Editing a minibinder against a DUF4158 domain-containing protein

The target, a DUF4158 domain-containing protein from Actinomycetes, has this sequence: MRQEWSPEELLANWTLVGGDWDLVANKSGTTRLGFSLLLKFFELEGRFPDVLEEVPPAAVEYVADLVKVPATDFTKYTLVGRTAEYHRKQIREALGFRPSTVADEKALAE

The starting binder, 64 residues long, is: QEEKEERKERLRAVMAKSLKRKREIFKNRMLNGKEDGGYLISAEDFSKFFKRLRENYREILALQ

Structure prediction before any mutation:
């Protein structure tokens, strides 16, 4: 993902609006910031980041200000582990992604 | 007032570009689950996502 973002691009792509706030309502600190960034990254790319550094620093600062968490807390978020797996599951479910079935995989291969 | 409208016009252009890009990415996720560990989005949920995205854009524009 590119690393430079204009104010308009941050506003359009990295703002939590509507139902996004429901998804973060029960999260705080590092998990609130990390979840928010994963959510918006997934909306942008259709995948999750492989490393924290894929998330642009400007987006981290922008989202951190929105959710009232220090931006440096993102360095404490881990992409590997039960918490991150749960966050990814929540995000996929919220956006309507589901595991492909054997039938789906058979249809795609055909 | 005019500067405000010019900013909104820039924002609309960014939103339109972003929406096009997101649409292509998520369309591929309907047709190819390999890009995220075997997860797919249905055509119905794809439509719901983009309806909500457009509504969100309208909300953001209204605050500017």
């Amino acid at each position: 993902m590119r690393q430079e973002w204009s104010p308009e691009e941050l506003l359009a792509n990295w703002t939590l609006v509507g139902g996004d706030w429901d998804l973060v309502a029960n999260k705080s600190g590092t998990t609130r910031l990390g979840f928010s960034l994963l959510l918006k990254f997934f909306e942008l790319e259709g995948r999750f980041p492989d490393v924290l550094e894929e998330v642009p620093p400007a987006a981290v600062e922008y989202v951190a200000d929105l959710v009232k968490v220090p931006a440096t807390d993102f360095t404490k978020y881990t992409l590997v582990g039960r918490t991150a797996e749960y966050h990814r599951k929540q995000i996929r479910e919220a956006l309507g992604f589901r595991p492909s079935t054997v039938a789906d995989e058979k249809a795609l291969a055909e | 007032q005019e500067e405000k409208e010019e900013r909104k016009e820039r924002l609309r252009a960014v939103m339109a570009k972003s929406l096009k890009r997101k649409r292509e990415i998520f369309k591929n996720r309907m047709l190819n689950g390999k890009e995220d560990g075997g997860y797919l989005i249905s055509a119905e949920d794809f439509s719901k996502f983009f309806k909500r995205l457009r509504e969100n854009y309208r909300e953001i524009l209204a605050l500017q």

The binder's first helix runs along target Glu8 to Asn13 and Glu43 to Gly46. Its connecting loop follows target Gly96 to Ser100, and its second helix reaches target Leu95, Val17 and Leu11. All structures and binding changes here are computed, not measured in the lab. Each step edits the binder and is compared with the template, the best design so far.

The first edits are methionine 15 to alanine and tyrosine 57 to phenylalanine, and the result is predicted to bind about as tightly as the template. Position 15 only grazes target Ala12 either way, while Phe57 gives up the tyrosine's packing there. Binder Lys22 also loses its hydrogen bond to target Asn13. Both contacts seem dispensable here, and the template stays.

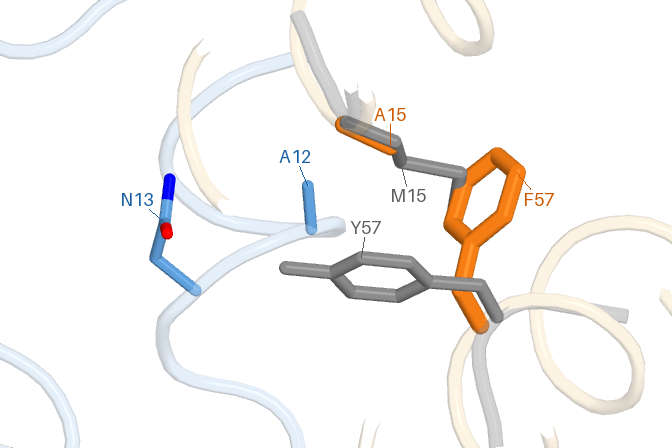
Methionine 15 to alanine and tyrosine 57 to phenylalanine near target Ala12 and Asn13, with old side chains gray, new ones orange and target residues blue. Throughout, dashed lines are the polar contacts of just the one model drawn; the text goes by what most predictions agree on, which may be fewer bonds.

The variant with tyrosine 39 to isoleucine and isoleucine 60 to phenylalanine behaves as a badly compromised binder in the model. In the loop, Tyr39 lies against target Arg92, Phe97, Arg98 and Pro99; isoleucine misses Arg98 and Pro99. On the second helix, Phe60 keeps target Leu11 but trades Val17 for Thr15. Either loss of packing could be responsible.

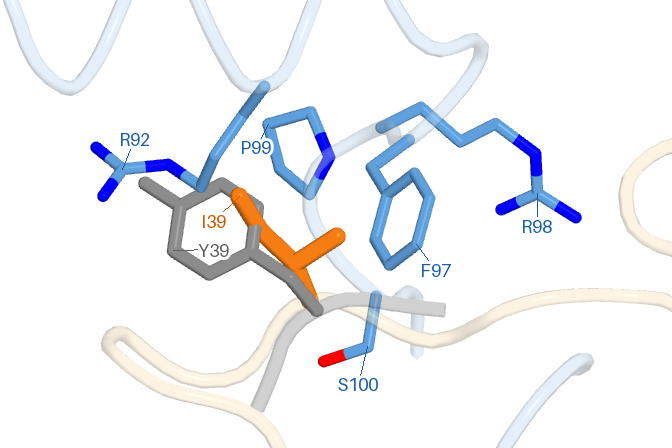
Tyrosine 39 to isoleucine, with target Arg92 and Phe97 to Ser100.

With arginine 29 to aspartate and phenylalanine 49 to lysine, predicted binding goes down. Asp29, on the first helix, loses the arginine's hydrogen bond to the backbone of target Gly46. Lys49, on the second, still touches target Leu95 and forms a salt bridge with Glu43. That charge pair may be poor compensation for an aromatic ring covering both residues.

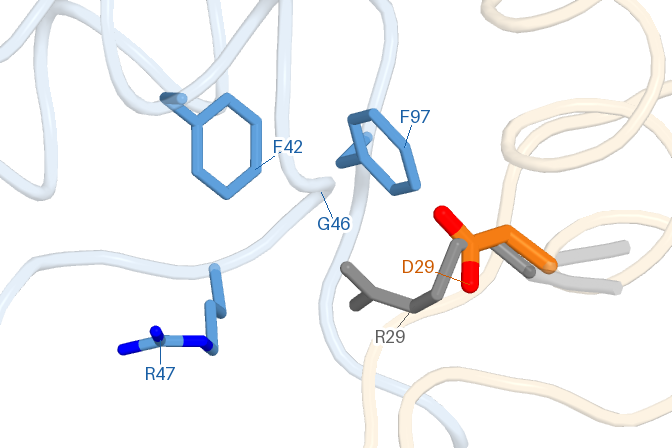
Arginine 29 to aspartate, with target Phe42, Gly46, Arg47 and Phe97.

Changing leucine 40 to threonine and isoleucine 41 to glutamine leaves predicted affinity about unchanged. Thr40 lets go of target Asp104 but keeps the backbone-to-backbone hydrogen bond with Arg98, which needs no particular side chain. Gln41 stays on target Phe97 and adds a hydrogen bond to the Leu95 backbone. These loop positions seem to accept polar residues, but the pair is not kept.

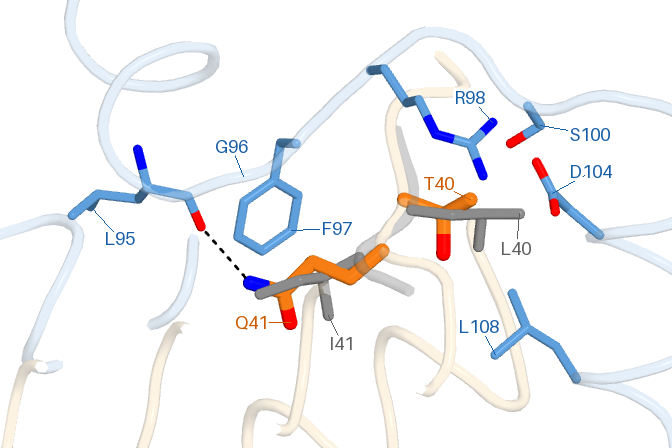
Leucine 40 to threonine and isoleucine 41 to glutamine, with target Leu95 to Arg98, Ser100 and Asp104.

Taken together, arginine 29 to leucine and tyrosine 39 to glutamine appear binding-neutral in the model. Leu29 rests on target Gly46 and Phe97 without the arginine's hydrogen bond. Gln39 keeps target Phe97 and Arg98 but leaves Arg92 and Pro99. Neither original residue is indispensable, though a new salt bridge from binder Arg52 to target Glu43 may mask a cost. The template stands.

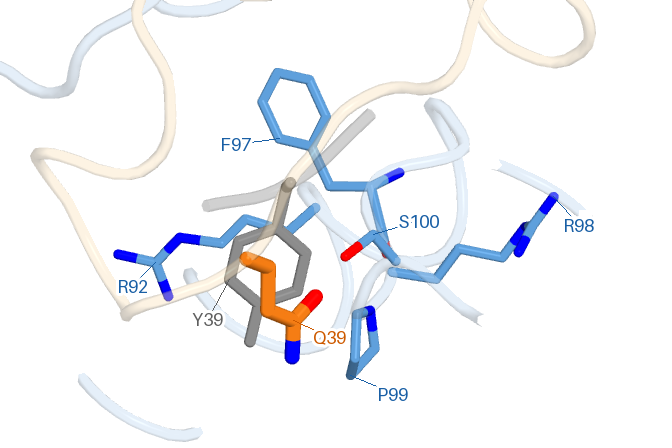
Tyrosine 39 to glutamine, with target Arg92 and Phe97 to Ser100.

Next come serine 18 to valine and arginine 21 to glutamate, and the result is predicted to bind far more loosely. Val18 touches target Asn13 but cannot make the serine's hydrogen bond. Arg21 forms a salt bridge with target Glu45 and a hydrogen bond to the Leu44 backbone, whereas Glu21 holds no lasting contact. An acid facing this acidic patch is plausibly repelled.

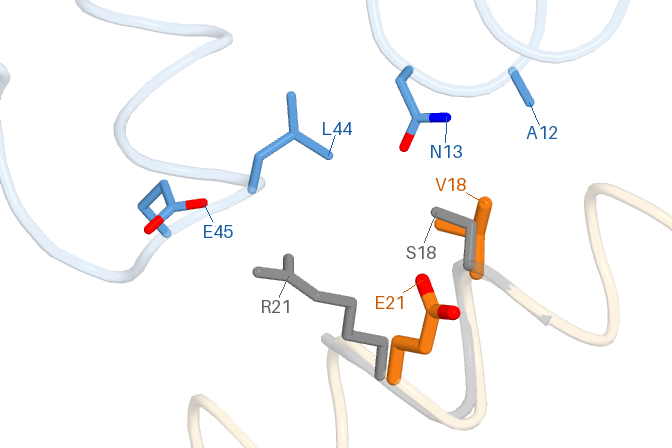
Serine 18 to valine and arginine 21 to glutamate, with target Ala12, Asn13, Leu44 and Glu45.

The variant with methionine 15 to glutamate and isoleucine 60 to valine is modelled as a weaker binder. Glu15, like the methionine, only brushes target Ala12. Val60 keeps target Leu11 and picks up Thr15 but loses Val17. The shorter side chain may not span this patch, although the added negative charge could also count against an already acidic target surface.

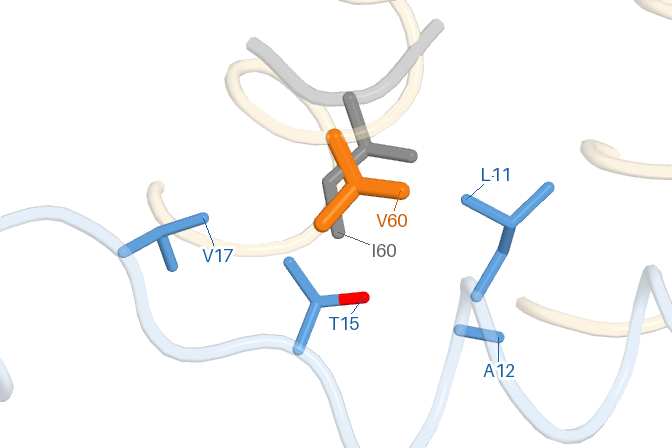
Isoleucine 60 to valine, with target Leu11, Ala12, Thr15 and Val17.

With valine 14 to histidine and serine 42 to proline, expected binding falls. His14, on the first helix, meets target Glu8 and Glu9 just as valine does, and Pro42 gives the loop a contact with target Arg98. Meanwhile binder Tyr39 slips off target Phe97, and binder Tyr57 off target Ala12. A bulkier ring or a stiffer loop may be shifting the fit.

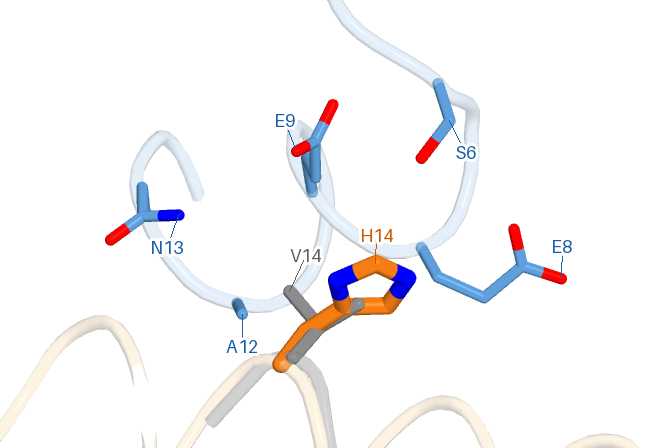
Valine 14 to histidine, with target Glu8, Glu9, Ala12 and Asn13.

Changing phenylalanine 26 to methionine and glutamate 35 to alanine keeps predicted affinity about where it is. Met26 covers target Glu43, Gly46 and Phe97 as the ring does, suggesting that this first-helix position needs hydrophobic bulk more than aromaticity. In the loop, Ala35 gives up only a glancing contact with target Arg47. Neither edit is carried forward.

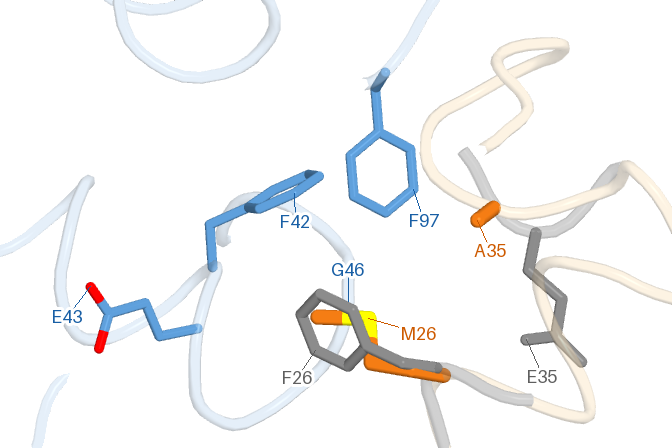
Phenylalanine 26 to methionine and glutamate 35 to alanine, with target Phe42, Glu43, Gly46 and Phe97.

As a pair, valine 14 to arginine and tyrosine 39 to methionine appear to disfavor binding strongly in the model. Arg14 gains a salt bridge with target Glu9 but leaves Glu8, while Met39 retains all the tyrosine's partners. The contacts hardly explain so large a drop. As with histidine, position 14 may lack room for a larger side chain.

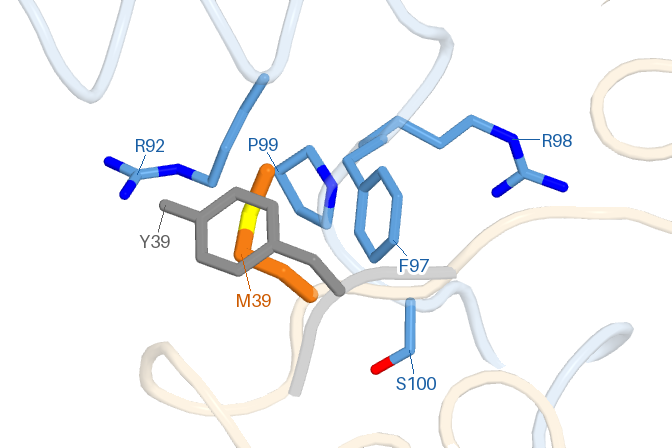
Tyrosine 39 to methionine, with target Arg92 and Phe97 to Ser100.

Now the edits are arginine 10 to lysine and alanine 43 to proline, and the result is predicted to bind more tightly. Lys10 preserves the packing and salt bridge with target Glu8, and position 43 has no stable target contact either way. Binder Arg29 settles against target Gly46, but contacts explain little here. Proline often suits the start of a helix and may steady the second one. This design becomes the template.

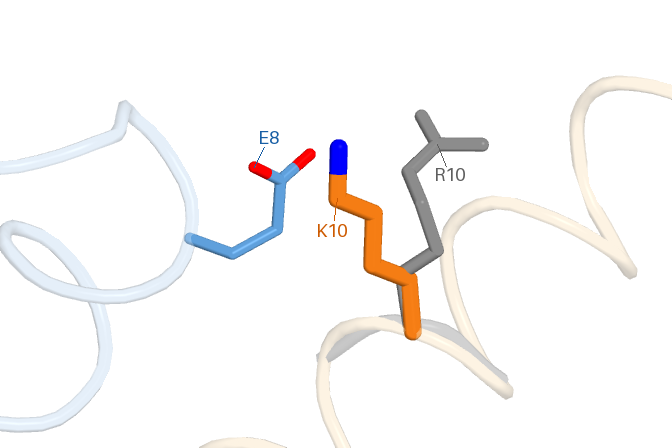
Arginine 10 to lysine, with target Glu8.

The variant with tyrosine 39 to arginine and phenylalanine 49 to serine behaves as a much poorer binder in the model. Arg39 makes a backbone hydrogen bond with target Arg98 but none of the tyrosine's packing, perhaps because it faces a positively charged stretch. Ser49 swaps packing on target Glu43 and Leu95 for a hydrogen bond to the Leu95 backbone. Binder Asp36 also loses its salt bridge with target Arg92.

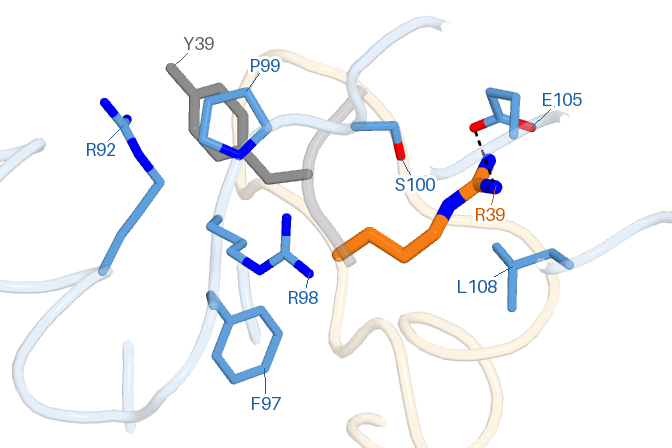
Tyrosine 39 to arginine, with target Arg92 and Phe97 to Ser100.

With leucine 11 to histidine and isoleucine 25 to serine, both on the first helix, predicted binding drops sharply. His11 keeps target Glu8 but loses the hydrophobic contact with the target's own Leu11. Ser25 stays on target Glu45 and bonds to the Leu44 backbone, while binder Arg21 loses its bond there. The new polar contact seems not to repay the lost nonpolar surface.

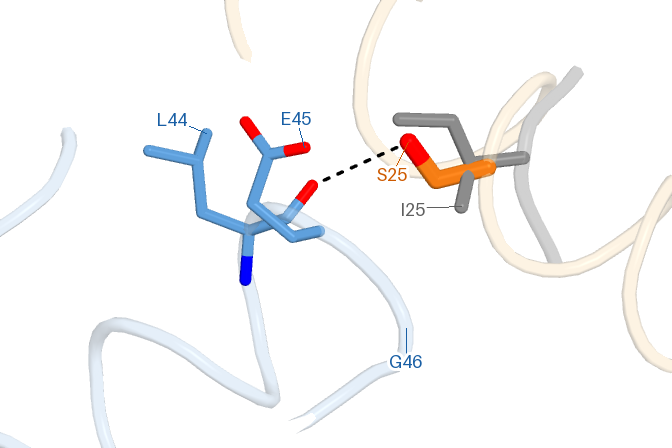
Isoleucine 25 to serine, with target Leu44, Glu45 and Gly46.

Changing aspartate 45 to asparagine and isoleucine 60 to methionine, both on the second helix, raises predicted affinity. Asn45 still rests on target Gly96 and now forms a hydrogen bond to its backbone; unlike aspartate, its amide can donate one. Met60 touches target Leu11, Thr15 and Val17, as isoleucine does in this template, and its flexible chain may fit them better. Either edit could matter, and both enter the template.

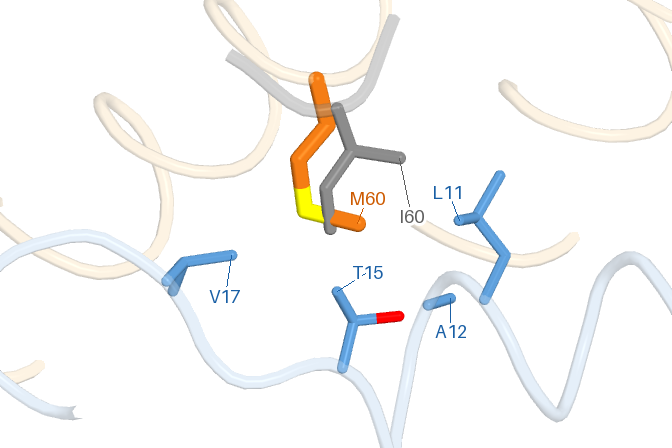
Isoleucine 60 to methionine, with target Leu11, Ala12, Thr15 and Val17.

Taken together, valine 14 to histidine and isoleucine 25 to leucine appear, in the model, to weigh heavily against binding. His14 still meets target Glu8 and Glu9, and Leu25 still meets Glu45, so their contacts do not explain the loss. Elsewhere, binder Asp36 leaves target Phe42 and Phe48. Histidine 14 has now accompanied a decline with different partner edits, which again suggests crowding.

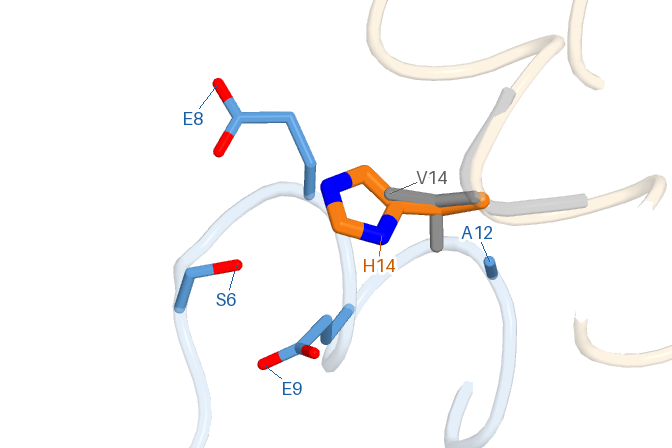
Valine 14 to histidine, with target Ser6, Glu8, Glu9 and Ala12.

The next edits are isoleucine 25 to tyrosine and tyrosine 39 to tryptophan, and the result is expected to bind far more loosely. Tyr25 adds target Leu44 to its contact with Glu45, and Trp39 extends the tyrosine's footprint to target Lys89 and Glu93. Yet binder Lys22 and Arg29 lose contacts with target Asn13 and Gly46, respectively. Larger rings may touch more while seating the binder less well.

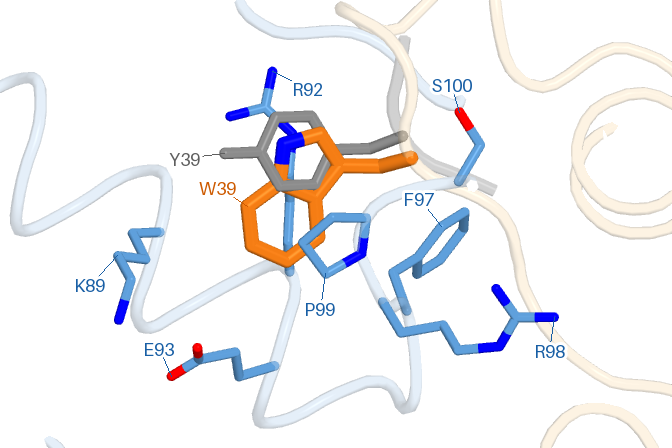
Tyrosine 39 to tryptophan, with target Lys89, Arg92, Glu93 and Phe97 to Pro99.

The variant with isoleucine 25 to valine and leucine 40 to threonine is modelled as an improved binder. Val25 stays on target Glu45. Thr40 keeps the backbone bond with target Arg98 while releasing Ser100 and Asp104. Binder Lys22 gains packing on target Glu43, and binder Ile41 on target Gly96. Threonine 40 appeared earlier in a neutral pair, so the compact valine may be what helps, but no variant isolates it. Both edits are kept.

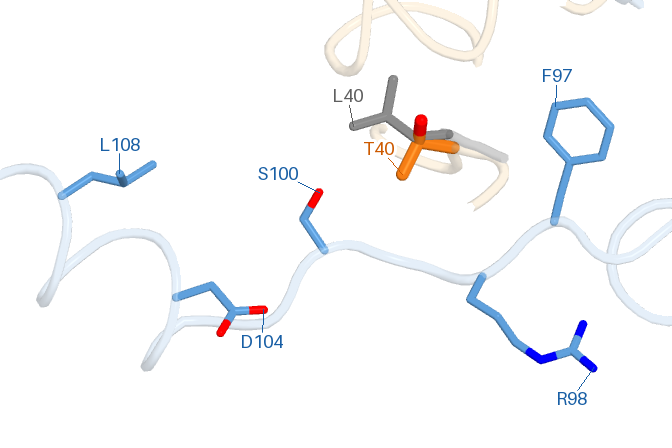
Leucine 40 to threonine, with target Phe97, Arg98, Ser100 and Asp104.

That design is the best overall, with a confidently modelled interface and far better predicted binding than the start. It carries Lys10, Val25, Thr40, Pro43, Asn45 and Met60, and its sequence is: QEEKEERKEKLRAVMAKSLKRKREVFKNRMLNGKEDGGYTISPENFSKFFKRLRENYREMLALQ

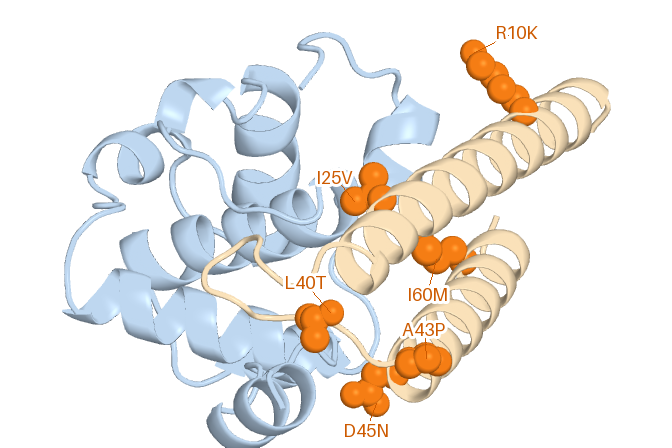
The final complex, with the target pale blue, the binder pale orange and side chains that differ from the start as orange spheres.

Because the edits come in pairs, what this target wants at any single position is an inference. On the first helix, the predictions favor positive residues at binder positions 10 and 21, facing target Glu8 and Glu45, and a hydrogen-bonding serine at 18 for target Asn13. Between them, they favor leucine at 11 and a small valine at 14. Position 25 does best with a nonpolar side chain branched close to the backbone, valine or isoleucine, and position 26 with hydrophobic bulk against target Phe97.

In the loop, the favored designs keep backbone hydrogen bonds from binder positions 38 and 40 to target Ser100 and Arg98, with tyrosine at 39, where glutamine can be tolerated. On the second helix, the predictions favor proline at 43, asparagine at 45 for the target's Gly96 backbone, phenylalanine at 49 over target Glu43 and Leu95, and methionine at 60 across target Leu11, Thr15 and Val17.

They argue against acids at binder positions 21 and 29, larger side chains at 14, polar replacements at 11 and 49, and serine, leucine or tyrosine at 25. Isoleucine, methionine, arginine and tryptophan at 39, and phenylalanine and valine at 60, appear only in designs predicted to be weaker. Here an extra salt bridge or a wider footprint is no guarantee of better predicted binding.